Substitutions in a minibinder against a DUF2093 protein

The target is a DUF2093 domain-containing protein from Pseudomonadota.

Target sequence: MADIQGLAVLHYDTPHFDVVRPGQFVLCAVSGARIDLEDLKYWSAEFQEAYRGPEEATRSFLEHRGAGFR

Starting binder sequence: SPNRKFGFSIVEMVPYGRMTERKLRRFGLSRADYEEAMEGVLTRLLEIAAEIPDRAPPSEAKREIERAFNEGLDDIIREAVREVRRARAAR

Computed backbone of the complex, before any changes:
Amino acid sequence: MADIQGLAVLHYDTPHFDVVRPGQFVLCAVSGARIDLEDLKYWSAEFQEAYRGPEEATRSFLEHRGAGFR
Amino acid sequence: SPNRKFGFSIVEMVPYGRMTERKLRRFGLSRADYEEAMEGVLTRLLEIAAEIPDRAPPSEAKREIERAFNEGLDDIIREAVREVRRARAAR
Repeated sequence: MADIQGLAVLHYDTPHFDVVRPGQFVLCAVSGARIDLEDLKYWSAEFQEAYRGPEEATRSFLEHRGAGFR
Repeated sequence: SPNRKFGFSIVEMVPYGRMTERKLRRFGLSRADYEEAMEGVLTRLLEIAAEIPDRAPPSEAKREIERAFNEGLDDIIREAVREVRRARAAR
């Protein structure tokens, strides 16, 4: 279970996100690692997920296979 | 600006994923090598997206990322195939 006191809730869009509930971090959807908001660079607006790094973002992209990728 | 709220949504990868898939099929790779090369290409594109300066307006940063992808994709694909073949040969 994530740390509720520091966990932010974001709305992801392209090319930005908006803060819905303030906090210090979100969790990577692939690894569970904490991502400070200032370091957040990768997400999916479609799945409303954040990713710690490019490997995790790639894995999510390939595993979901394209909401729109055929 | 120290409180930037922009980054890269992976939905932007969709056209590049399709282009990469089409181009990689031309190399005659095994299924395992194809999958490894595909992962390498997409990961490298995402690394490039993070290297674009984040001080620019979000729309300018997006255009720079797309330009870098379009200009770099063929070289990135060739390098990914080369790496996969080199790794296979070293086994």

All structures and binding effects described here are inferred by computation, not observed in experiments.

Round 1. Leu46Asp replaces a leucine in the binder's second helix that lies against target Tyr42, Pro54, Ala57 and Thr58. The predicted outcome for engagement of the target is a large loss, and leucine stays. No reliable bound structure emerges, probably because burying a carboxylate in this mostly nonpolar patch is costly.

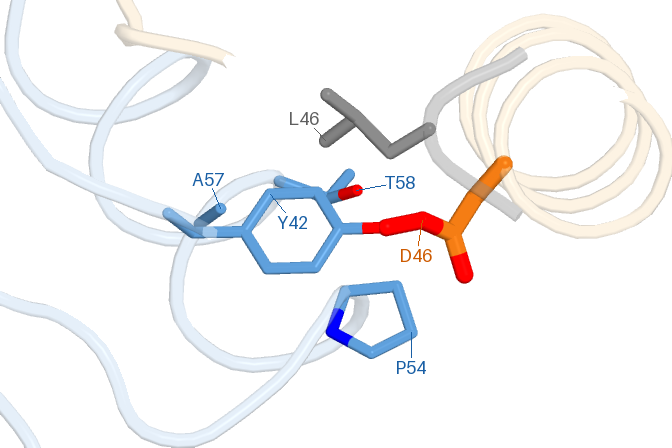
Leu46Asp, with the old side chain in gray, the new one in orange, and target Tyr42, Pro54, Ala57 and Thr58 in blue. The close-ups each come from a single predicted structure, whose polar contacts are dashed; only those that persist from model to model count as bonds in the text.

Round 2. Val14Pro alters a first-helix residue that rests on target Phe61. Predicted affinity falls sharply, so valine is retained. The binder cannot be placed with confidence; proline lacks an amide hydrogen and likely distorts the helix.

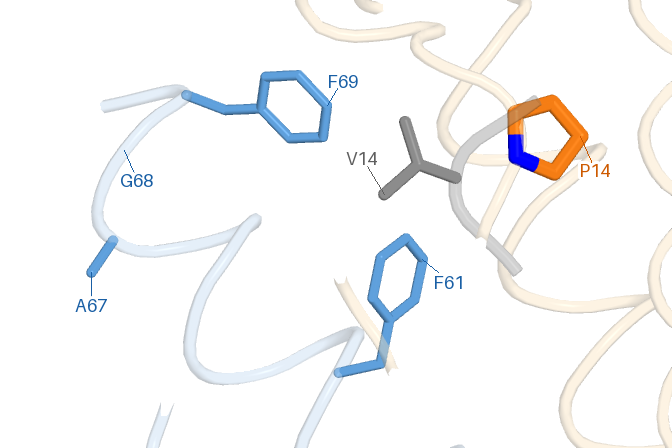
Val14Pro with target Phe61, Ala67, Gly68 and Phe69.

Round 3. Lys5Arg/Glu12Arg changes a strand lysine that pairs backbones with target Phe17 and lies against it, and a glutamate that grazes target Thr14. Of the starting design and this variant, the better predicted binder is by far the starting design. With no dependable model of the complex, neither arginine can be singled out.

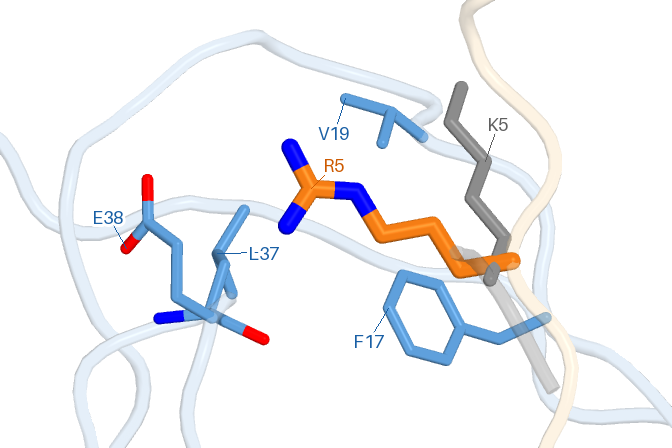
Lys5Arg with target Phe17, Val19, Leu37 and Glu38.

Round 4. Ile10Asn replaces a first-helix isoleucine nestled among target Ser44, Tyr51, Ser60 and Phe61, its backbone hydrogen-bonded to that of Trp43. The computed outcome is a large loss, and isoleucine stays. No convincing binding mode remains, which suggests that a polar amide cannot stand in for this hydrophobic anchor.

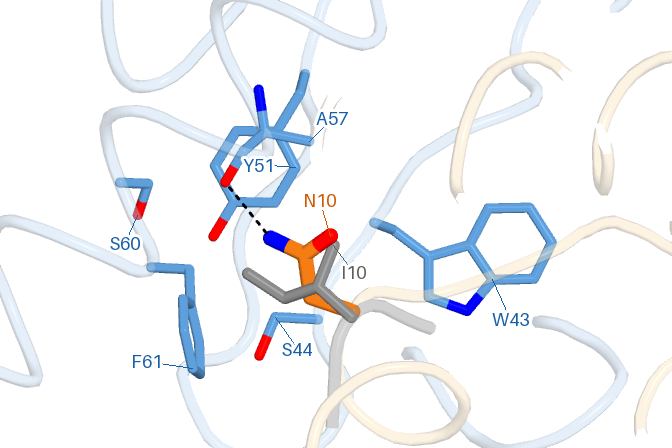
Ile10Asn with target Trp43, Ser44, Tyr51, Ser60 and Phe61.

Round 5. Leu46Trp/Ala50Tyr enlarges both the leucine on the target's Tyr42 patch and an alanine one turn along, which brushes target Lys41 and Tyr42. Modelled affinity falls steeply, and the pair is dropped. Binder Tyr50 lies against those two residues, but Trp46 loses both its packing and its backbone hydrogen bond with target Tyr42. Two large rings may keep the helix from seating closely.

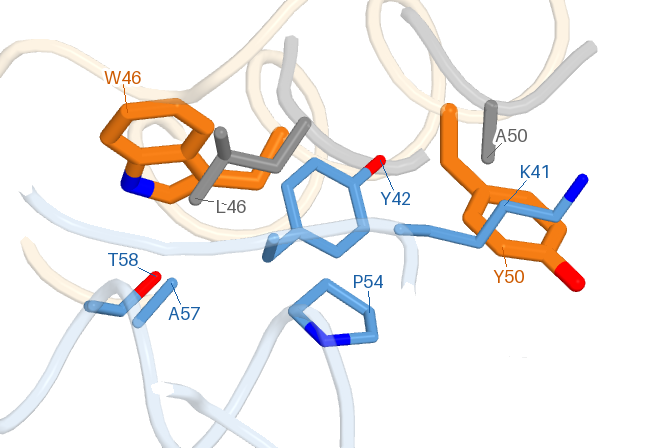
Leu46Trp/Ala50Tyr with target Lys41, Tyr42, Pro54, Ala57 and Thr58.

Round 6. Met38Trp/Glu47Lys changes a methionine touching target Leu62 and a glutamate lying on target Pro54, near the like-charged Glu55. Of the two designs, the starting one is expected to bind far better. The variant has no trustworthy bound arrangement. Lysine ought to relieve the repulsion, so tryptophan's bulk is a plausible cause, but the effects cannot be separated.

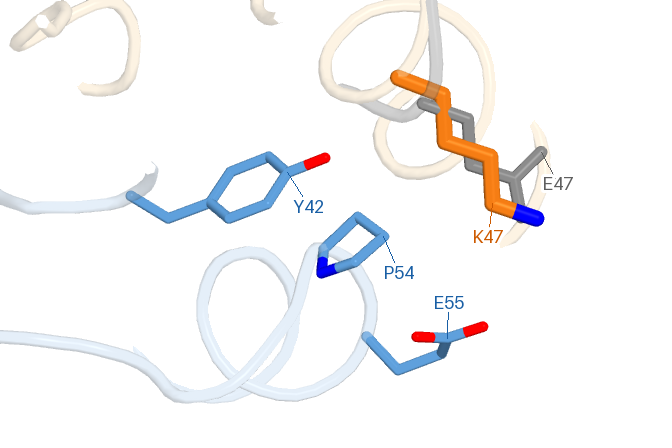
Glu47Lys with target Tyr42, Pro54 and Glu55.

Round 7. Ile10Tyr puts a ring in place of the isoleucine seated against target Tyr51 and Phe61. The predicted outcome is a loss, and the starting design stands. The tyrosine contacts target Glu46, Phe47, Phe61, His64 and Arg65, and the backbone bond to target Trp43 is gone. It seems too large for the original pocket, shifting the binder.

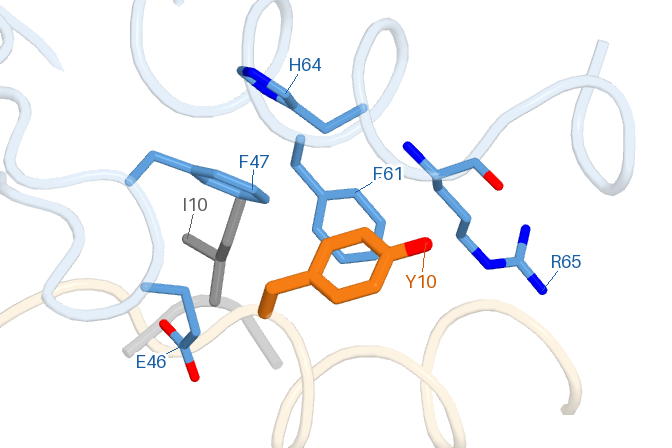
Ile10Tyr, with the old binder laid onto the new pose, beside target Glu46, Phe47, Phe61, His64 and Arg65.

Round 8. Gly17Gln adds a side chain at a first-helix position with no consistent target contact. Predicted affinity rises, making this the best design so far. The glutamine lies on target Phe61 and hydrogen-bonds to Arg65 and the Gly66 backbone, while binder Arg25 gains a bond to the backbone of target Gly68. Glutamine apparently fills a gap and brings its amide within reach of polar partners.

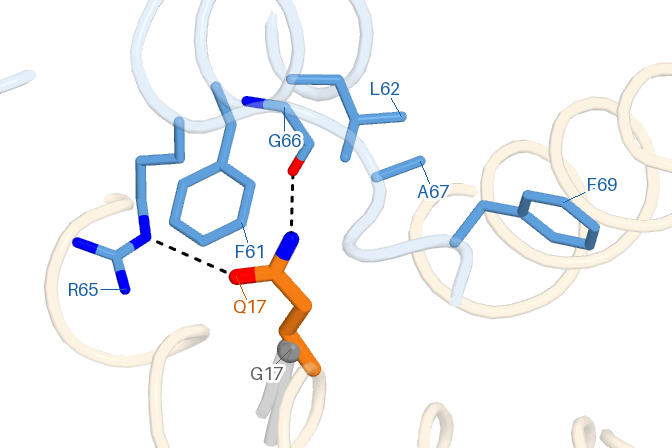
Gly17Gln with target Phe61, Arg65, Gly66 and their neighbours.

Round 9. Val14Ala trims the valine that now touches target Phe61 and Arg65. Between the best design so far and this variant, the better predicted binder is the former. Alanine only grazes target Arg65, and binder Gln17 loses its hydrogen bond to that residue. Valine probably both covers target Phe61 and helps position the arginine.

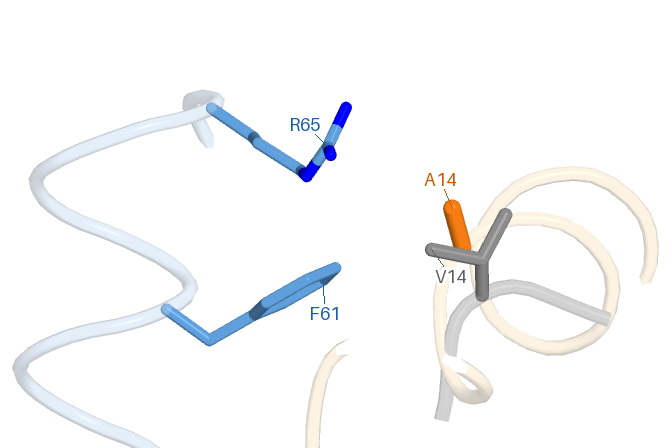
Val14Ala with target Phe61 and Arg65.

Round 10. Pro53Ile replaces a proline late in the second helix that has no lasting contact with the target. The computed outcome is an improvement, and it is carried forward. Isoleucine itself just brushes target Lys41, but neighbouring binder Asp54 gains a salt bridge to it. The benefit may be indirect, with removal of the proline letting the helix end settle closer.

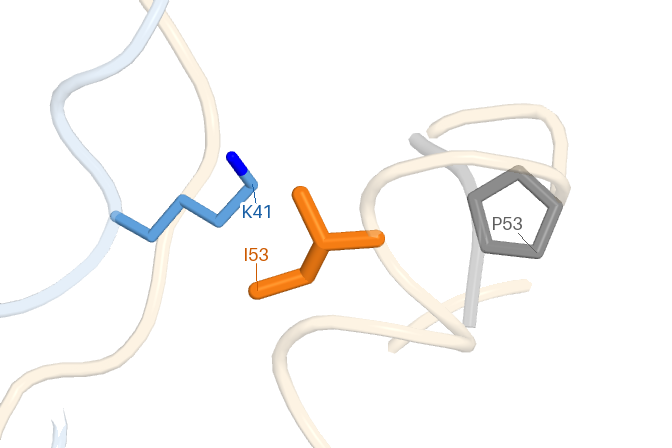
Pro53Ile with target Lys41.

Round 11. Phe6Pro modifies the binder's strand where it leans on target Pro15. Predicted affinity holds about steady, and phenylalanine is kept. Proline makes only glancing contact with target Pro15 and His16. Binder Asn3 and Lys5 lose their backbone pairing with target Val19 and Phe17, while binder Arg4 gains a backbone bond to target His16. These contacts do not readily explain the tolerance.

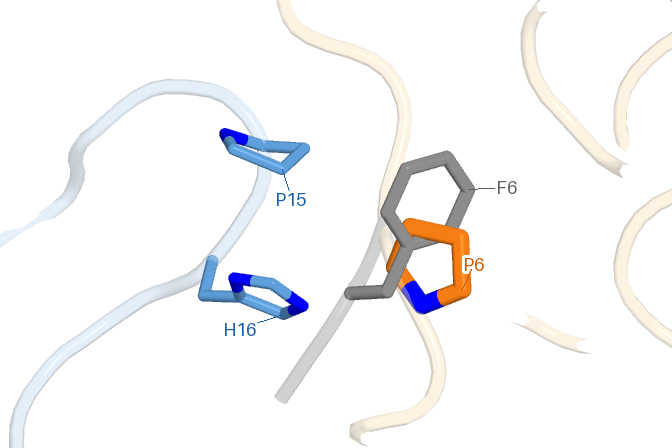
Phe6Pro with target Pro15 and His16.

Round 12. Phe8Glu/Ser9Asn changes the loop after the strand, where the phenylalanine pairs backbones with target Lys41 and Trp43 and the serine hydrogen-bonds to target Thr14. Of the two designs, the best so far is predicted to bind much better. The variant loses all these bonds, along with strand pairing to target Phe17 and Val19. Either substitution could be reshaping a loop whose backbone needs to fit precisely.

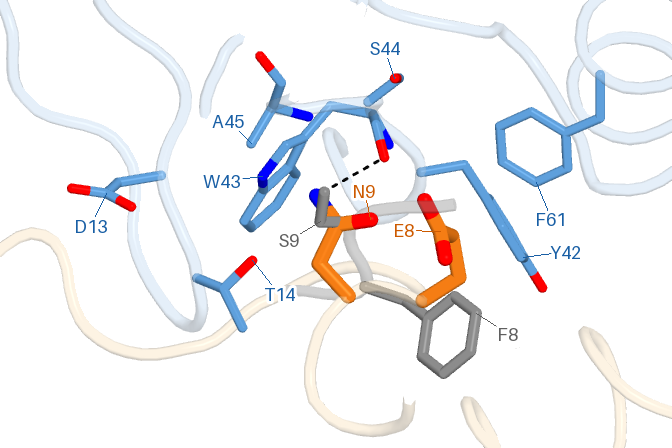
Phe8Glu/Ser9Asn with target Thr14, Tyr42, Trp43, Ser44 and nearby residues.

Round 13. Leu46Phe/Ala50Gly enlarges the leucine on target Tyr42, Pro54, Ala57 and Thr58 and removes a methyl group touching target Lys41. The predicted outcome is an improvement, and both substitutions join the best design so far. Phenylalanine keeps the leucine's contacts, the glycine backbone hydrogen-bonds to target Tyr42, and binder Ile53 settles onto target Lys41. The ring may fill the patch better while glycine allows a closer approach, though neither is tested alone.

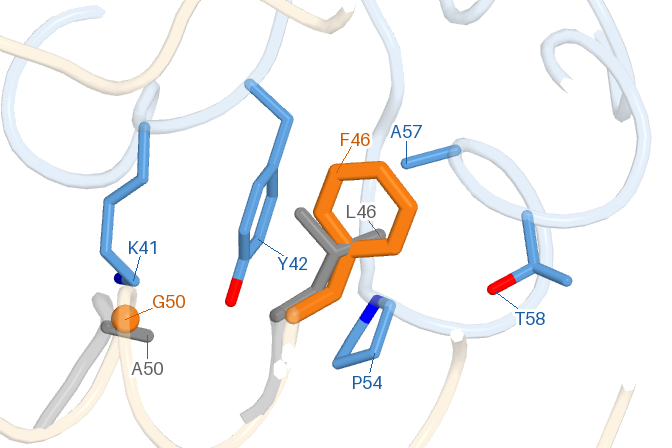
Leu46Phe/Ala50Gly with target Lys41, Tyr42, Pro54, Ala57 and Thr58.

Round 14. Glu39Ala/Glu66Arg changes one glutamate that skims target Thr58 and Leu62 and another, in the third helix, with no regular target contact. Modelled affinity is essentially unchanged, and neither is adopted. Alanine skims the same residues and arginine finds no partner, so both positions look peripheral.

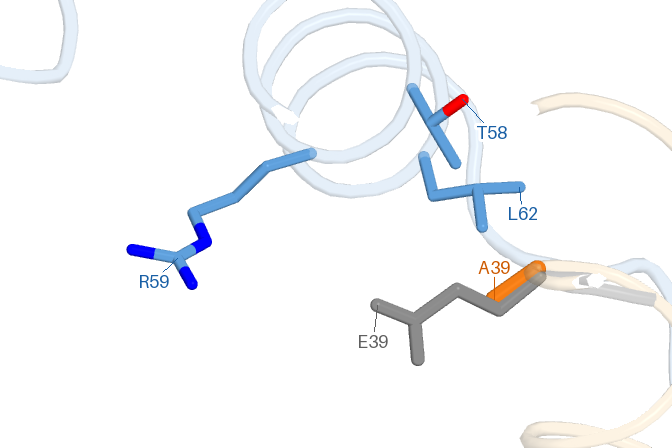
Glu39Ala with target Thr58, Arg59 and Leu62.

Round 15. Ser1Asn changes the binder's first residue, which makes no stable target contact. Of the best design so far and the variant, neither is the clearly better predicted binder, so serine stays. Asparagine is equally unengaged, and the loss of a hydrogen bond from binder Arg4 to target His16 appears to matter little.

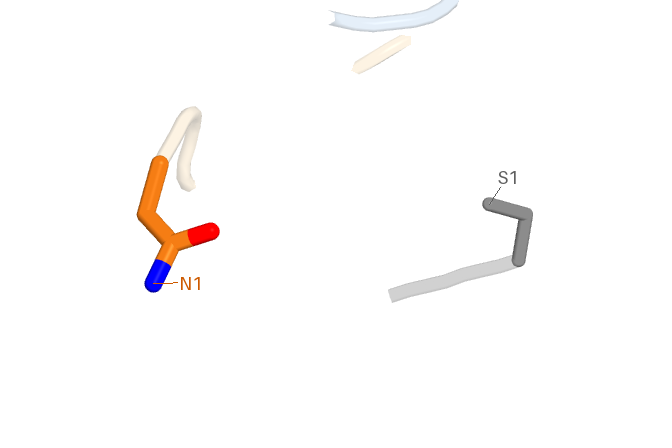
Ser1Asn, with the old binder laid onto the new pose and no target residue close enough to draw.

Round 16. Phe8Ile/Ile53Glu alters the loop residue backbone-bonded to target Lys41 and Trp43, and the isoleucine resting on that lysine. The computed outcome is a loss, and the pair is set aside. Binder Ile8 keeps the backbone bonds and touches target Tyr42, but the glutamate scarcely reaches target Lys41 and forms no salt bridge. Binder Arg4 also lets go of target His16 and Asp18. Lost packing on the lysine may contribute, though either substitution could be responsible.

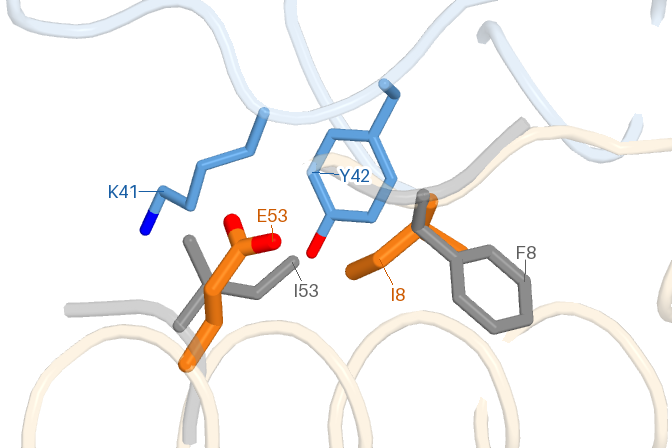
Phe8Ile/Ile53Glu with target Lys41 and Tyr42.

Round 17. Lys5His/Gly50Glu replaces the lysine that lies along target Phe17 and now bonds to the backbones of target Glu38 and Leu40, and the glycine bonded to target Tyr42. Predicted affinity falls sharply, and neither is kept. Histidine holds on to Phe17 but loses the lysine's side-chain bonds, while glutamate gains a salt bridge to target Lys41 and a hydrogen bond to Tyr42. Histidine's shorter reach, crowding at binder position 50, or both may outweigh those gains.

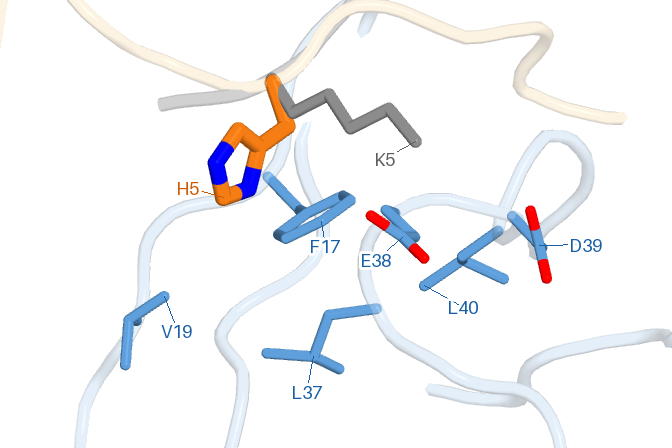
Lys5His with target Phe17, Val19 and Leu37 through Leu40.

Round 18. Phe6Trp/Arg31Phe changes residues that sit against target Pro15 and Phe69, respectively. Of the two designs, the best so far is much the better predicted binder. Tryptophan covers target Pro15 and His16, but binder Phe31 makes no persistent contact, and binder Met13, Val14 and Gln17 lose contacts with target Phe61, Arg65 and Gly66, respectively. Since position 6 tolerates proline, losing the arginine may be the larger problem, although tryptophan's bulk is not excluded.

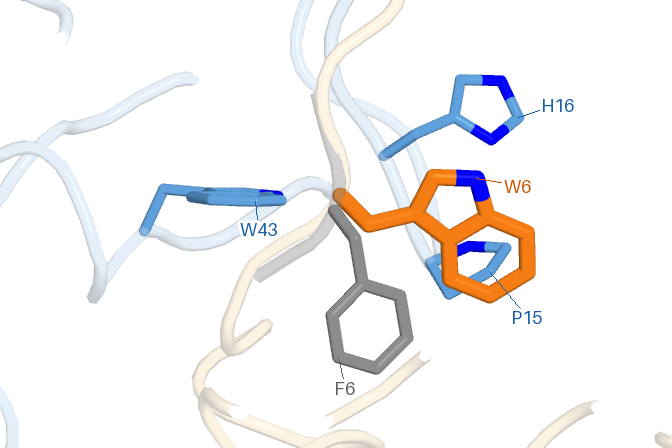
Phe6Trp with target Pro15, His16 and Trp43.

Round 19. Arg18Lys swaps a first-helix arginine that sits near the like-charged target Arg65. The predicted outcome is no appreciable change, and arginine remains. Lysine leaves a positive charge beside the same residue, presumably preserving any repulsion.

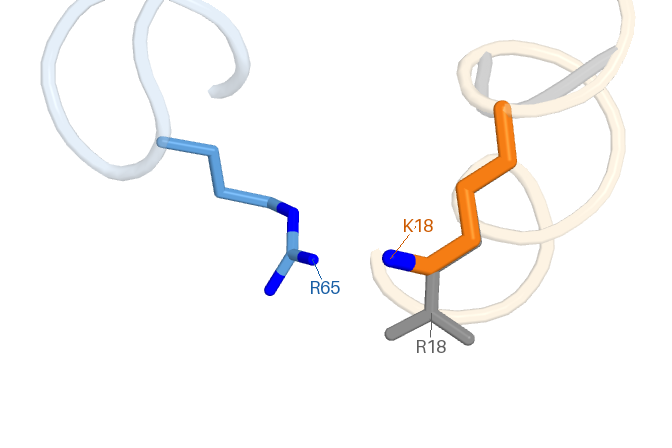
Arg18Lys with target Arg65.

The best design overall carries Gly17Gln/Leu46Phe/Ala50Gly/Pro53Ile. It is predicted to bind far better than the starting design, with a confidently modelled interface.

Final binder sequence: SPNRKFGFSIVEMVPYQRMTERKLRRFGLSRADYEEAMEGVLTRLFEIAGEIIDRAPPSEAKREIERAFNEGLDDIIREAVREVRRARAAR

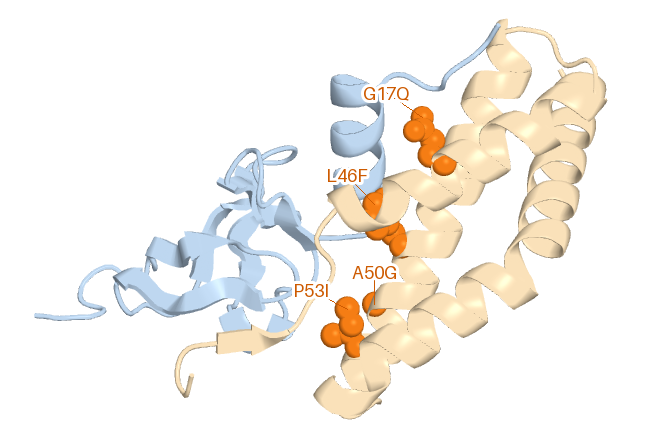
The final complex, with the target in pale blue, the binder in pale orange and the side chains that differ from the start as orange spheres.

The predictions favor a binder with well-fitted hydrophobic anchors: isoleucine at position 10 against target Trp43, Tyr51 and Phe61, valine at 14 against target Phe61 and Arg65, and phenylalanine at 46, paired with glycine at 50, on the patch around target Tyr42 and Pro54. Beside this core, they favor glutamine at binder position 17 to reach target Arg65 and Gly66, and isoleucine over proline at 53, with binder Asp54 pairing with target Lys41. Binder Lys5, Phe8, Ser9 and Arg31 also seem worth preserving, although that evidence comes only from paired substitutions. Binder positions 1, 18, 39 and 66 tolerate the changes tried.

The predictions disfavor aspartate at binder position 46, asparagine or tyrosine at 10, and proline or alanine at 14. Less certainly, they argue against tryptophan at 38 or 46 and large side chains at 50, even ones that add contacts of their own.